# Designing a minibinder against a tail terminator protein

A polar protein surface is already well served by water, and a binder has to make up for the hydration it strips away. That is the problem posed by this site on a tail terminator protein from environmental samples. Its strands and loops mix carboxylates, hydroxyls and an amide with a few hydrophobic side chains.

The target sequence, which may be one domain of the protein: MSRSGVLDRIDALLATVSDPAFTAIYRGEPLALGGTPALAFWMVGRTVDFLTLSDVSTTANFLIRAYFRVQTSADVRENLELDVWDAMVNIDTALRSDSDLAGNCTDTNIGTASAGYVELGGVAYRTVEIPYEVEIYGEVSIAP

The starting design, an 80-residue minibinder: DFRFDPDNISDAELEELYRLAKSALDNGDPAGFKALFHFYKRALRIRAARGAGSGADRYARRLARVRVYRLYREFRRRQQ

The two are predicted to dock like this:
């Protein structure tokens, strides 16, 4: 199980989402976007749990964020909210299709999706955020 | 197969589910093992979300996680 295998597989699963049709997937929190809609994912935290002296579970806590350009027209804003809805559903479906990331981890857990806003470089974006946990169980030798 | 409801599963049913997963592994049934393992994990997650905060309950859930994850690691080893 490797860092690159986890990242590659998350990227590949997110790339299967066709509605909305995302123009880019970033493996980090972007400072600016080249276009919308866009996806990003990055690790926001990591925990280590010693279940016994020799059984260790490591959880990488990712955040997945979708970005949509904010629009001022009422009709366009309604379509934007349908895109938000579709992103929440279809990202979840893609991630749920592979609960061990092609064997690169032991288990995954999809958190509660939420919607929000962010500003990048003076531009406001509508967002969807999904917490995503990747768990790797291992057994370690106990040595003094 | 559809007998177990992960939202309302007894301790005896959970133990049976573990035994079925182990049996699938021992009999060389990787598709069966994967299905039973993911069902068992789902059941454990639901019980953890509902569980009381008692130390005994948390300890029991921790041991269940270790046991099923050790079983998963053996499954992965046999697939190599």
């Amino acid at each position: 199980m490797s860092r690159s295998g986890v990242l590659d597989r998350i990227d590949a699963l997110l790339a299967t989402v066709s509605d909305p049709a995302f123009t880019a997937i970033y493996r980090g929190e972007p400072l600016a976007l080249g276009g919308t809609p866009a996806l990003a994912f990055w690790m926001v935290g990591r925990t280590v749990d010693f279940l016994t002296l020799s059984d260790v579970s490591t959880t990488a806590n990712f955040l997945i964020r979708a970005y949509f350009r904010v629009q001022t027209s009422a009709d366009v804003r309604e379509n934007l909210e349908l895109d938000v809805w579709d992103a929440m559903v279809n990202i979840d479906t893609a991630l749920r299709s592979d609960s061990d990331l092609a064997g690169n981890c032991t288990d995954t857990n999809i958190g509660t999706a939420s919607a929000g806003y962010v500003e990048l470089g003076g531009v406001a974006y509508r967002t969807v955020e999904i917490p995503y946990e990747v768990e790797i169980y291992g057994e370690v030798s106990i040595a003094p | 197969d559809f007998r177990f409801d992960p939202d309302n599963i007894s301790d005896a049913e959970l133990e049976e589910l573990y035994r079925l997963a182990k049996s699938a592994l021992d009999n060389g049934d990787p598709a069966g093992f994967k299905a039973l393992f993911h069902f068992y994990k789902r059941a454990l997650r639901i019980r953890a979300a509902r569980g009381a905060g008692s130390g005994a309950d948390r300890y029991a859930r921790r041991l269940a996680r270790v046991r099923v994850y050790r079983l998963y690691r053996e499954f992965r080893r046999r697939q190599q």

All structures and binding outcomes here are computed, and none is measured. Each variant is made from, and compared with, the best design so far, called the baseline. The first baseline is the starting design, which has no reliably predicted position on the target.

## 1. R45E

R45E, in the binder's helix 2, is expected to reduce affinity. It turns a positive side chain into a negative one, but neither version docks convincingly, so no contact explains the result.

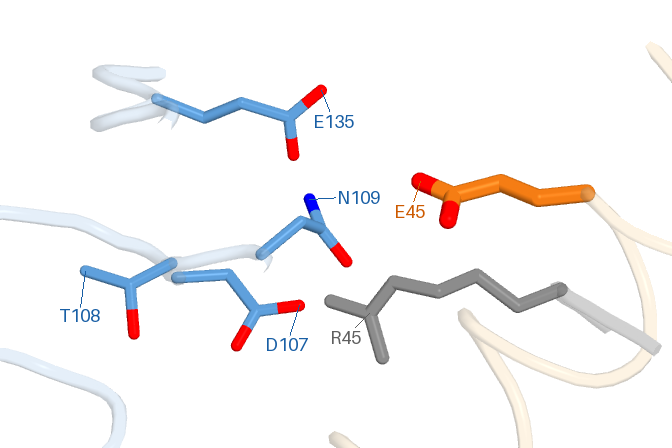
R45E near target D107, N109 and E135, with the old side chain in gray, the new one in orange and target residues in blue. Dashes in these pictures mark polar contacts in a single prediction; the text counts only contacts that most of the models share.

## 2. Y69W

Y69W, in helix 3, underperforms in silico. Tryptophan enlarges the ring and removes the hydroxyl, though without a dependable complex the cause remains open.

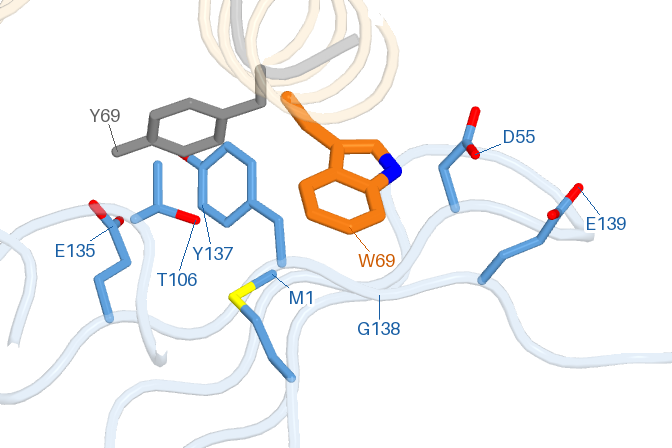
Y69W near target T106, E135 and Y137.

## 3. Y69R

Y69R is also predicted to reduce affinity. A flexible cation replaces the helix 3 aromatic ring, and the binder's placement is again too uncertain to interpret.

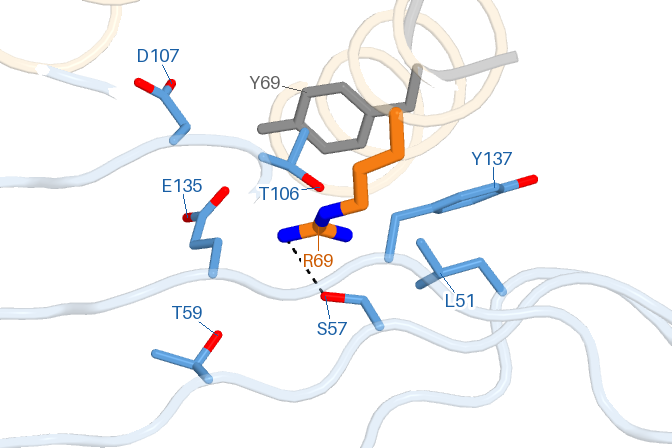
Y69R with target L51, D107, E135 and Y137.

## 4. R70N

With R70N, the design underperforms in silico. This helix 3 position loses both reach and charge, but there are no trustworthy contacts to compare.

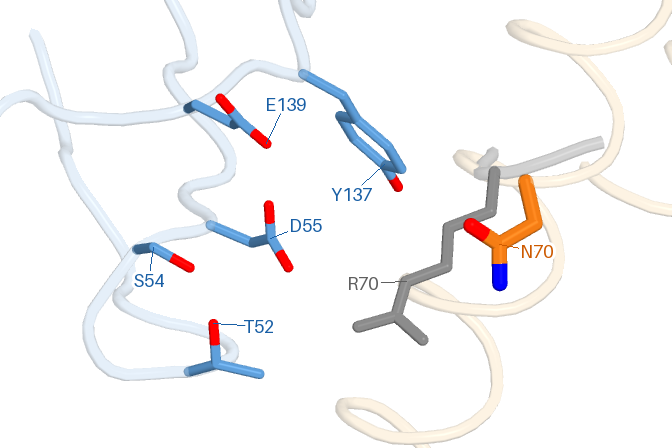
R70N beside target T52, S54 and D55.

## 5. K41R

K41R, in helix 2, is expected to enhance affinity and becomes the baseline. The binder now takes a defined position, with R41 lying against target D107 and forming salt bridges to D107 and E135. The charge is unchanged, so the gain plausibly comes from arginine's broad guanidinium group, which can span neighboring carboxylates more readily than lysine's amine.

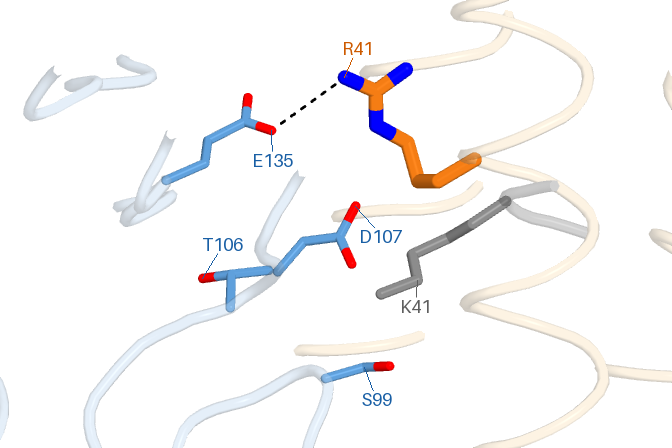
K41R among target S99, T106, D107 and E135.

## 6. R62E

R62E underperforms the new baseline in silico. In helix 3, R62 rests against target L51, whereas the glutamate variant has no clear binding mode. A shorter, negative side chain may cover the leucine less well and be repelled by this acidic site.

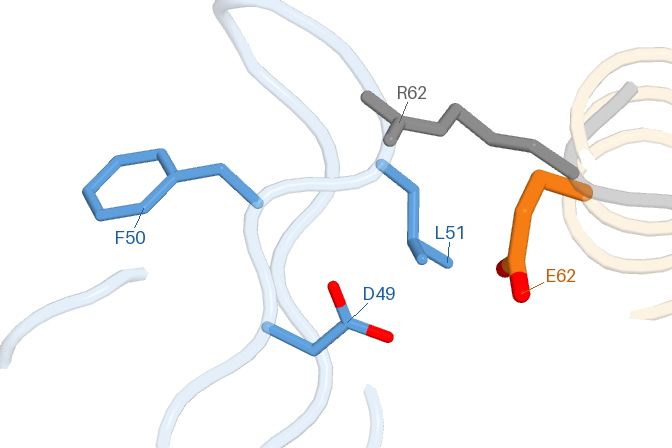
R62E near target D49, F50 and L51.

## 7. K34P

K34P leaves predicted affinity about the same and is not kept. The salt bridge from binder K34, in helix 2, to target D100 disappears, and proline makes no lasting contact in its place. That ion pair appears dispensable.

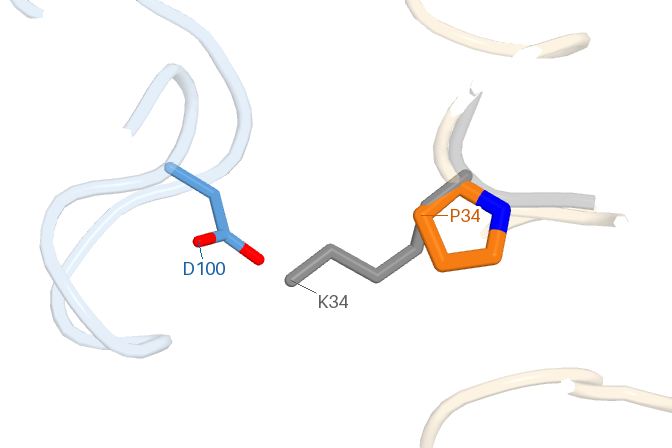
K34P beside target D100.

## 8. R73L

R73L performs on a par with the baseline in silico and is set aside. This helix 3 position exchanges contact with target E139 for contact with Y137, while binder R41 loses its salt bridge to target D107. Leucine suits an aromatic neighbor, so gains and losses may cancel, or all may be small.

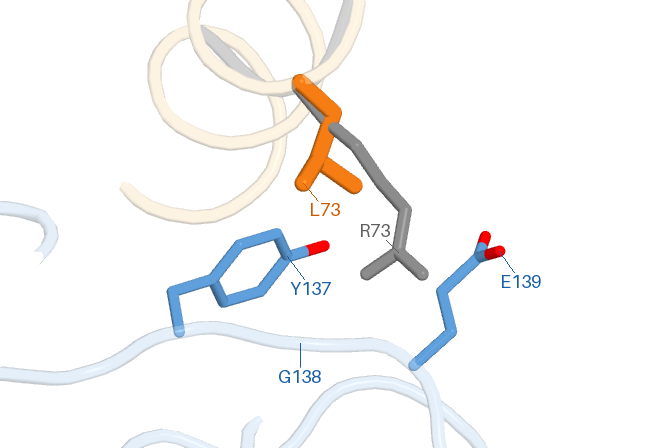
R73L with target Y137, G138 and E139.

## 9. Y72P

Y72P is expected to reduce affinity sharply. Binder Y72 hydrogen-bonds to target D100 and the backbone of C105, and sits against T106. With proline, the complex is no longer reliably predicted. Proline cannot reproduce those hydrogen bonds and, lacking a backbone NH, may also distort helix 3. Either effect could contribute.

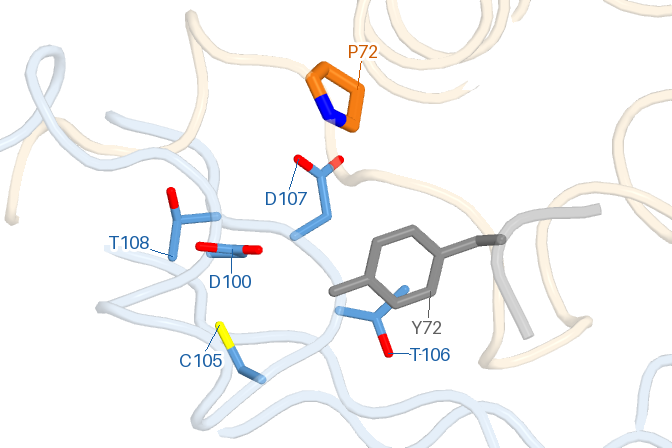
Y72P laid onto the earlier design's pose, with target D100, C105 and T106.

## 10. H38K, R65V and R70T

Together, H38K, R65V and R70T underperform in silico. In the baseline, H38 of helix 2 touches target S99 and hydrogen-bonds to D107. On helix 3, R65 forms salt bridges with target D49 and E135, contacts L51 and hydrogen-bonds to S57, while R70 pairs with target D55.

The variant has no settled placement. Removing cations that face carboxylates is a likely cause, but no single mutation can be blamed.

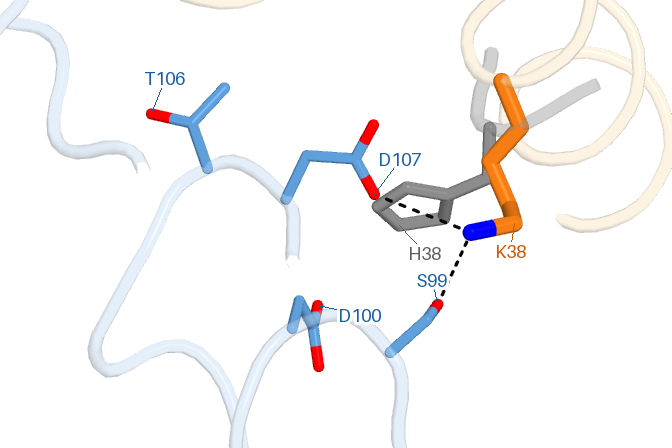
H38K near target S99, D100, T106 and D107.

## 11. R73I

R73I makes little difference to predicted affinity, and the baseline stands. Like leucine, isoleucine shifts this helix 3 contact from target E139 to Y137, and binder R41 again loses its salt bridge to D107. A close approach between like charges, binder R42 and target R96, also disappears. Position 73 seems not to need arginine.

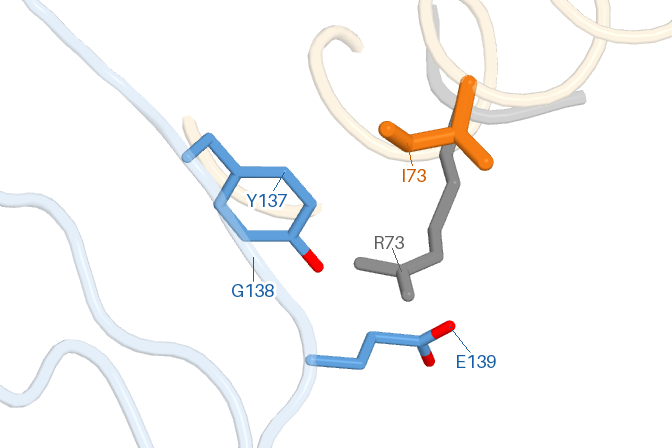
R73I with target Y137, G138 and E139.

## 12. H38Y

H38Y roughly matches the baseline in silico and is not carried forward. Tyrosine keeps the helix 2 contact with target S99 but gives up histidine's contact and hydrogen bond with D107. Binder F37 and R65 lose touch with target T106 and L51, respectively, while binder R42 is no longer close to target R96. Relief of that repulsion might offset the losses.

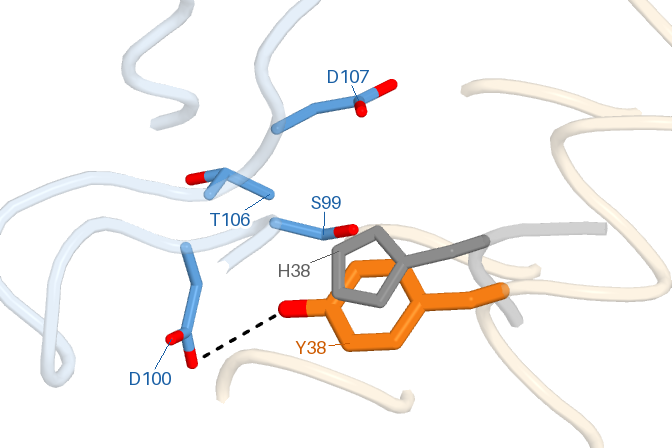
H38Y among target S99, D100, T106 and D107.

## 13. R45A

R45A is predicted to reduce affinity. From helix 2, R45 forms salt bridges to target D107 and E135 and leans on N109. Trimming it to a methyl group leaves the docking uncertain. Since alanine and, earlier, glutamate both underperform, the arginine's charge and reach probably matter here.

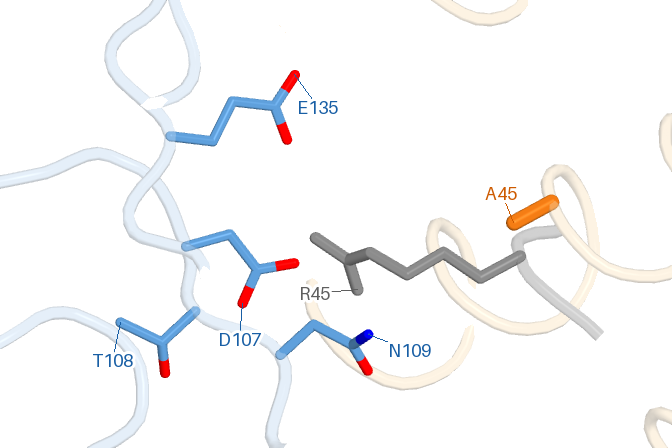
R45A near target D107, N109 and E135.

## 14. F37H and S54D

The pair F37H and S54D outperforms the baseline in silico, and both mutations join K41R. In helix 2, F37 touches target T106, whereas H37 touches D107 as well. A polar imidazole may suit this hydroxyl and carboxylate better than a phenyl ring does. Binder position 54, in a loop, has no persistent target contact before or after, although an indirect contribution cannot be excluded.

Elsewhere, binder R62 gains a hydrogen bond to the backbone of target L51. Binder R41 loses its salt bridge to D107, and binder Y69 its hydrogen bond and contact with E135. The net gain cannot be assigned to either mutation alone.

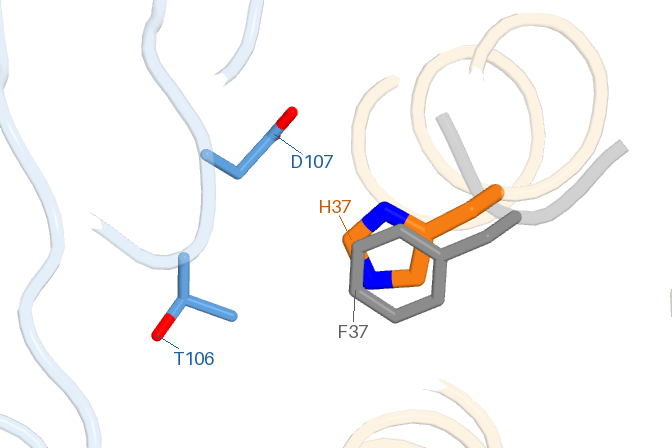
F37H beside target T106 and D107.

## 15. R45E and Y69F

Combining R45E with Y69F is expected to reduce affinity greatly. In the baseline, R45 pairs with target D107 and E135, while Y69 lies against target T106 and Y137 and hydrogen-bonds to the Y137 backbone. The variant has no credible docked arrangement. Glutamate would probably repel the carboxylates that arginine attracts, consistent with the other position 45 results, but the cost of removing the tyrosine hydroxyl is not isolated.

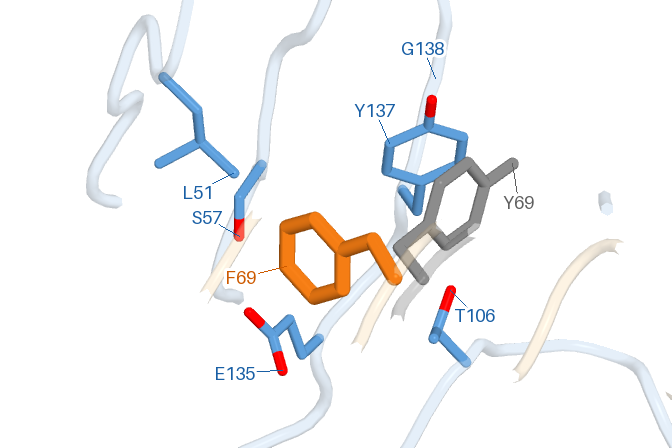
Y69F with target T106, E135 and Y137.

## 16. R62L, V66G and R70S

The variant carrying R62L, V66G and R70S, all in helix 3, underperforms by a wide margin in silico. Beforehand, R62 contacts target L51 and hydrogen-bonds to its backbone, V66 nestles against target L51 and T52, and R70 pairs with target D55. Afterward, the binder cannot be placed with confidence. Polar contacts and hydrophobic cover are removed together, and glycine may loosen the helix, so the causes are entangled.

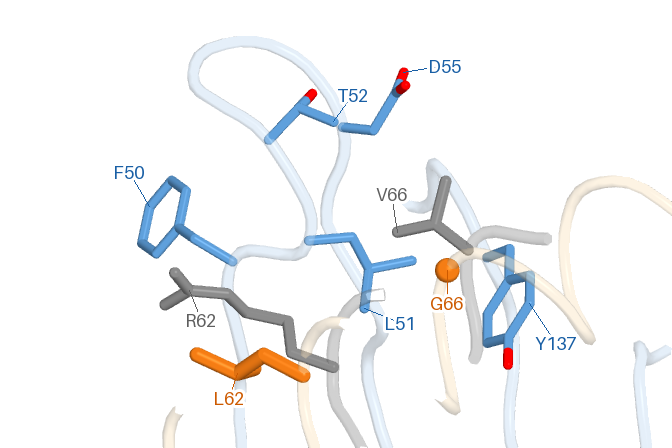
R62L and V66G near target F50, L51, T52 and D55.

## 17. Y69L

Y69L is expected to enhance affinity and enters the baseline. Leucine keeps this helix 3 position against target T106 and Y137, without the hydrogen bond to the Y137 backbone. Farther along the helix, binder R73 gains contact with target E139, and binder R76 with target G103.

A compact hydrophobic side chain may let the helix seat better. That would fit the poorer results for the larger tryptophan and arginine, although those come from an earlier baseline.

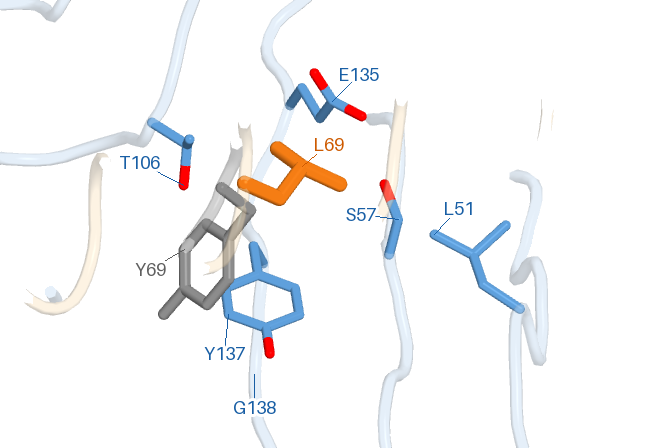
Y69L among target L51, T106, E135 and Y137.

## 18. R42Q, R65K and R73A

With R42Q, R65K and R73A, the design outperforms the baseline in silico, and all three are kept. In helix 2, R42 has no stable target partner, whereas Q42 hydrogen-bonds to target N109. In helix 3, K65 retains arginine's salt bridges to target D49 and E135 and its contact with L51, but drops the hydrogen bond to S57. A73 still touches target Y137, giving up the hydrogen bond to it and the contact and salt bridge with E139.

Binder R62 also gains a salt bridge to target D49 and a hydrogen bond to the F50 backbone, while binder L69 loses contact with T106. The new polar pairings may outweigh the lost ones, but each mutation's share is unknown.

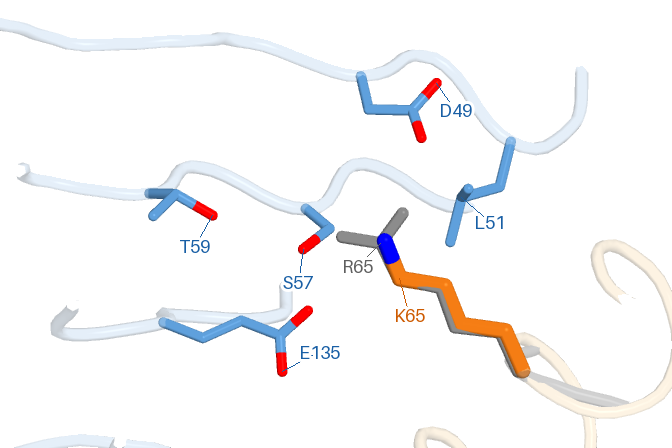
R65K near target D49, L51, S57 and E135.

## The resulting design

The best design overall is variant 18, which carries F37H, K41R, R42Q, S54D, R65K, Y69L and R73A. It far outperforms the starting design in silico, and its interface is predicted with confidence.

Its sequence: DFRFDPDNISDAELEELYRLAKSALDNGDPAGFKALHHFYRQALRIRAARGAGDGADRYARRLAKVRVLRLYAEFRRRQQ

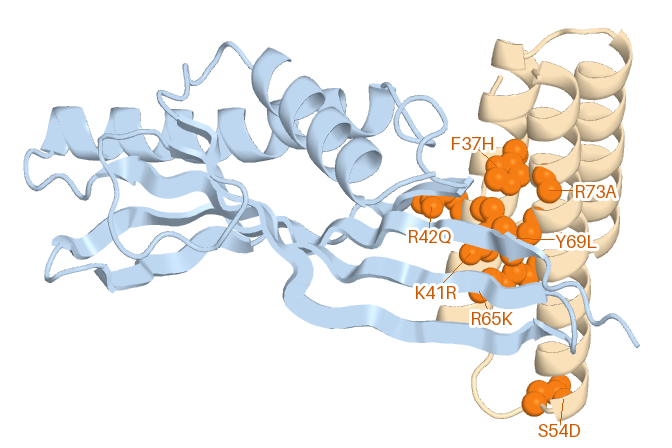
The whole final complex, with the target in pale blue, the binder in pale orange and side chains that differ from the start as orange spheres.

## What this target wants from a binder

The predictions favor positive side chains placed opposite the target's carboxylates. On binder helix 2, that means arginines at 41 and 45, facing target D107 and E135. Shape appears to matter too, since arginine outperforms lysine at 41. On helix 3, the favored design sets R62 against target D49, K65 against D49 and E135, and R70 against D55. Placement seems more important than total charge, as the best design is less positive than the start.

Around these ion pairs, the models favor modest hydrophobic side chains, with binder V66 on target L51 and binder L69 on target Y137. Polar patches receive polar partners: binder Y72 hydrogen-bonds to target D100 and the C105 backbone, H37 lies against target T106 and D107, and Q42 meets target N109. The evidence for H37, Q42, K65 and V66 comes only from combined mutations. Binder positions 34, 38 and 73 are more forgiving of the single substitutions tried.

The predictions argue against acidic residues at binder positions 45 and 62, shortening R45 or R70, tryptophan or arginine at 69, and proline at 72. They also strongly disfavor replacing R62, V66 and R70 together with smaller, uncharged residues.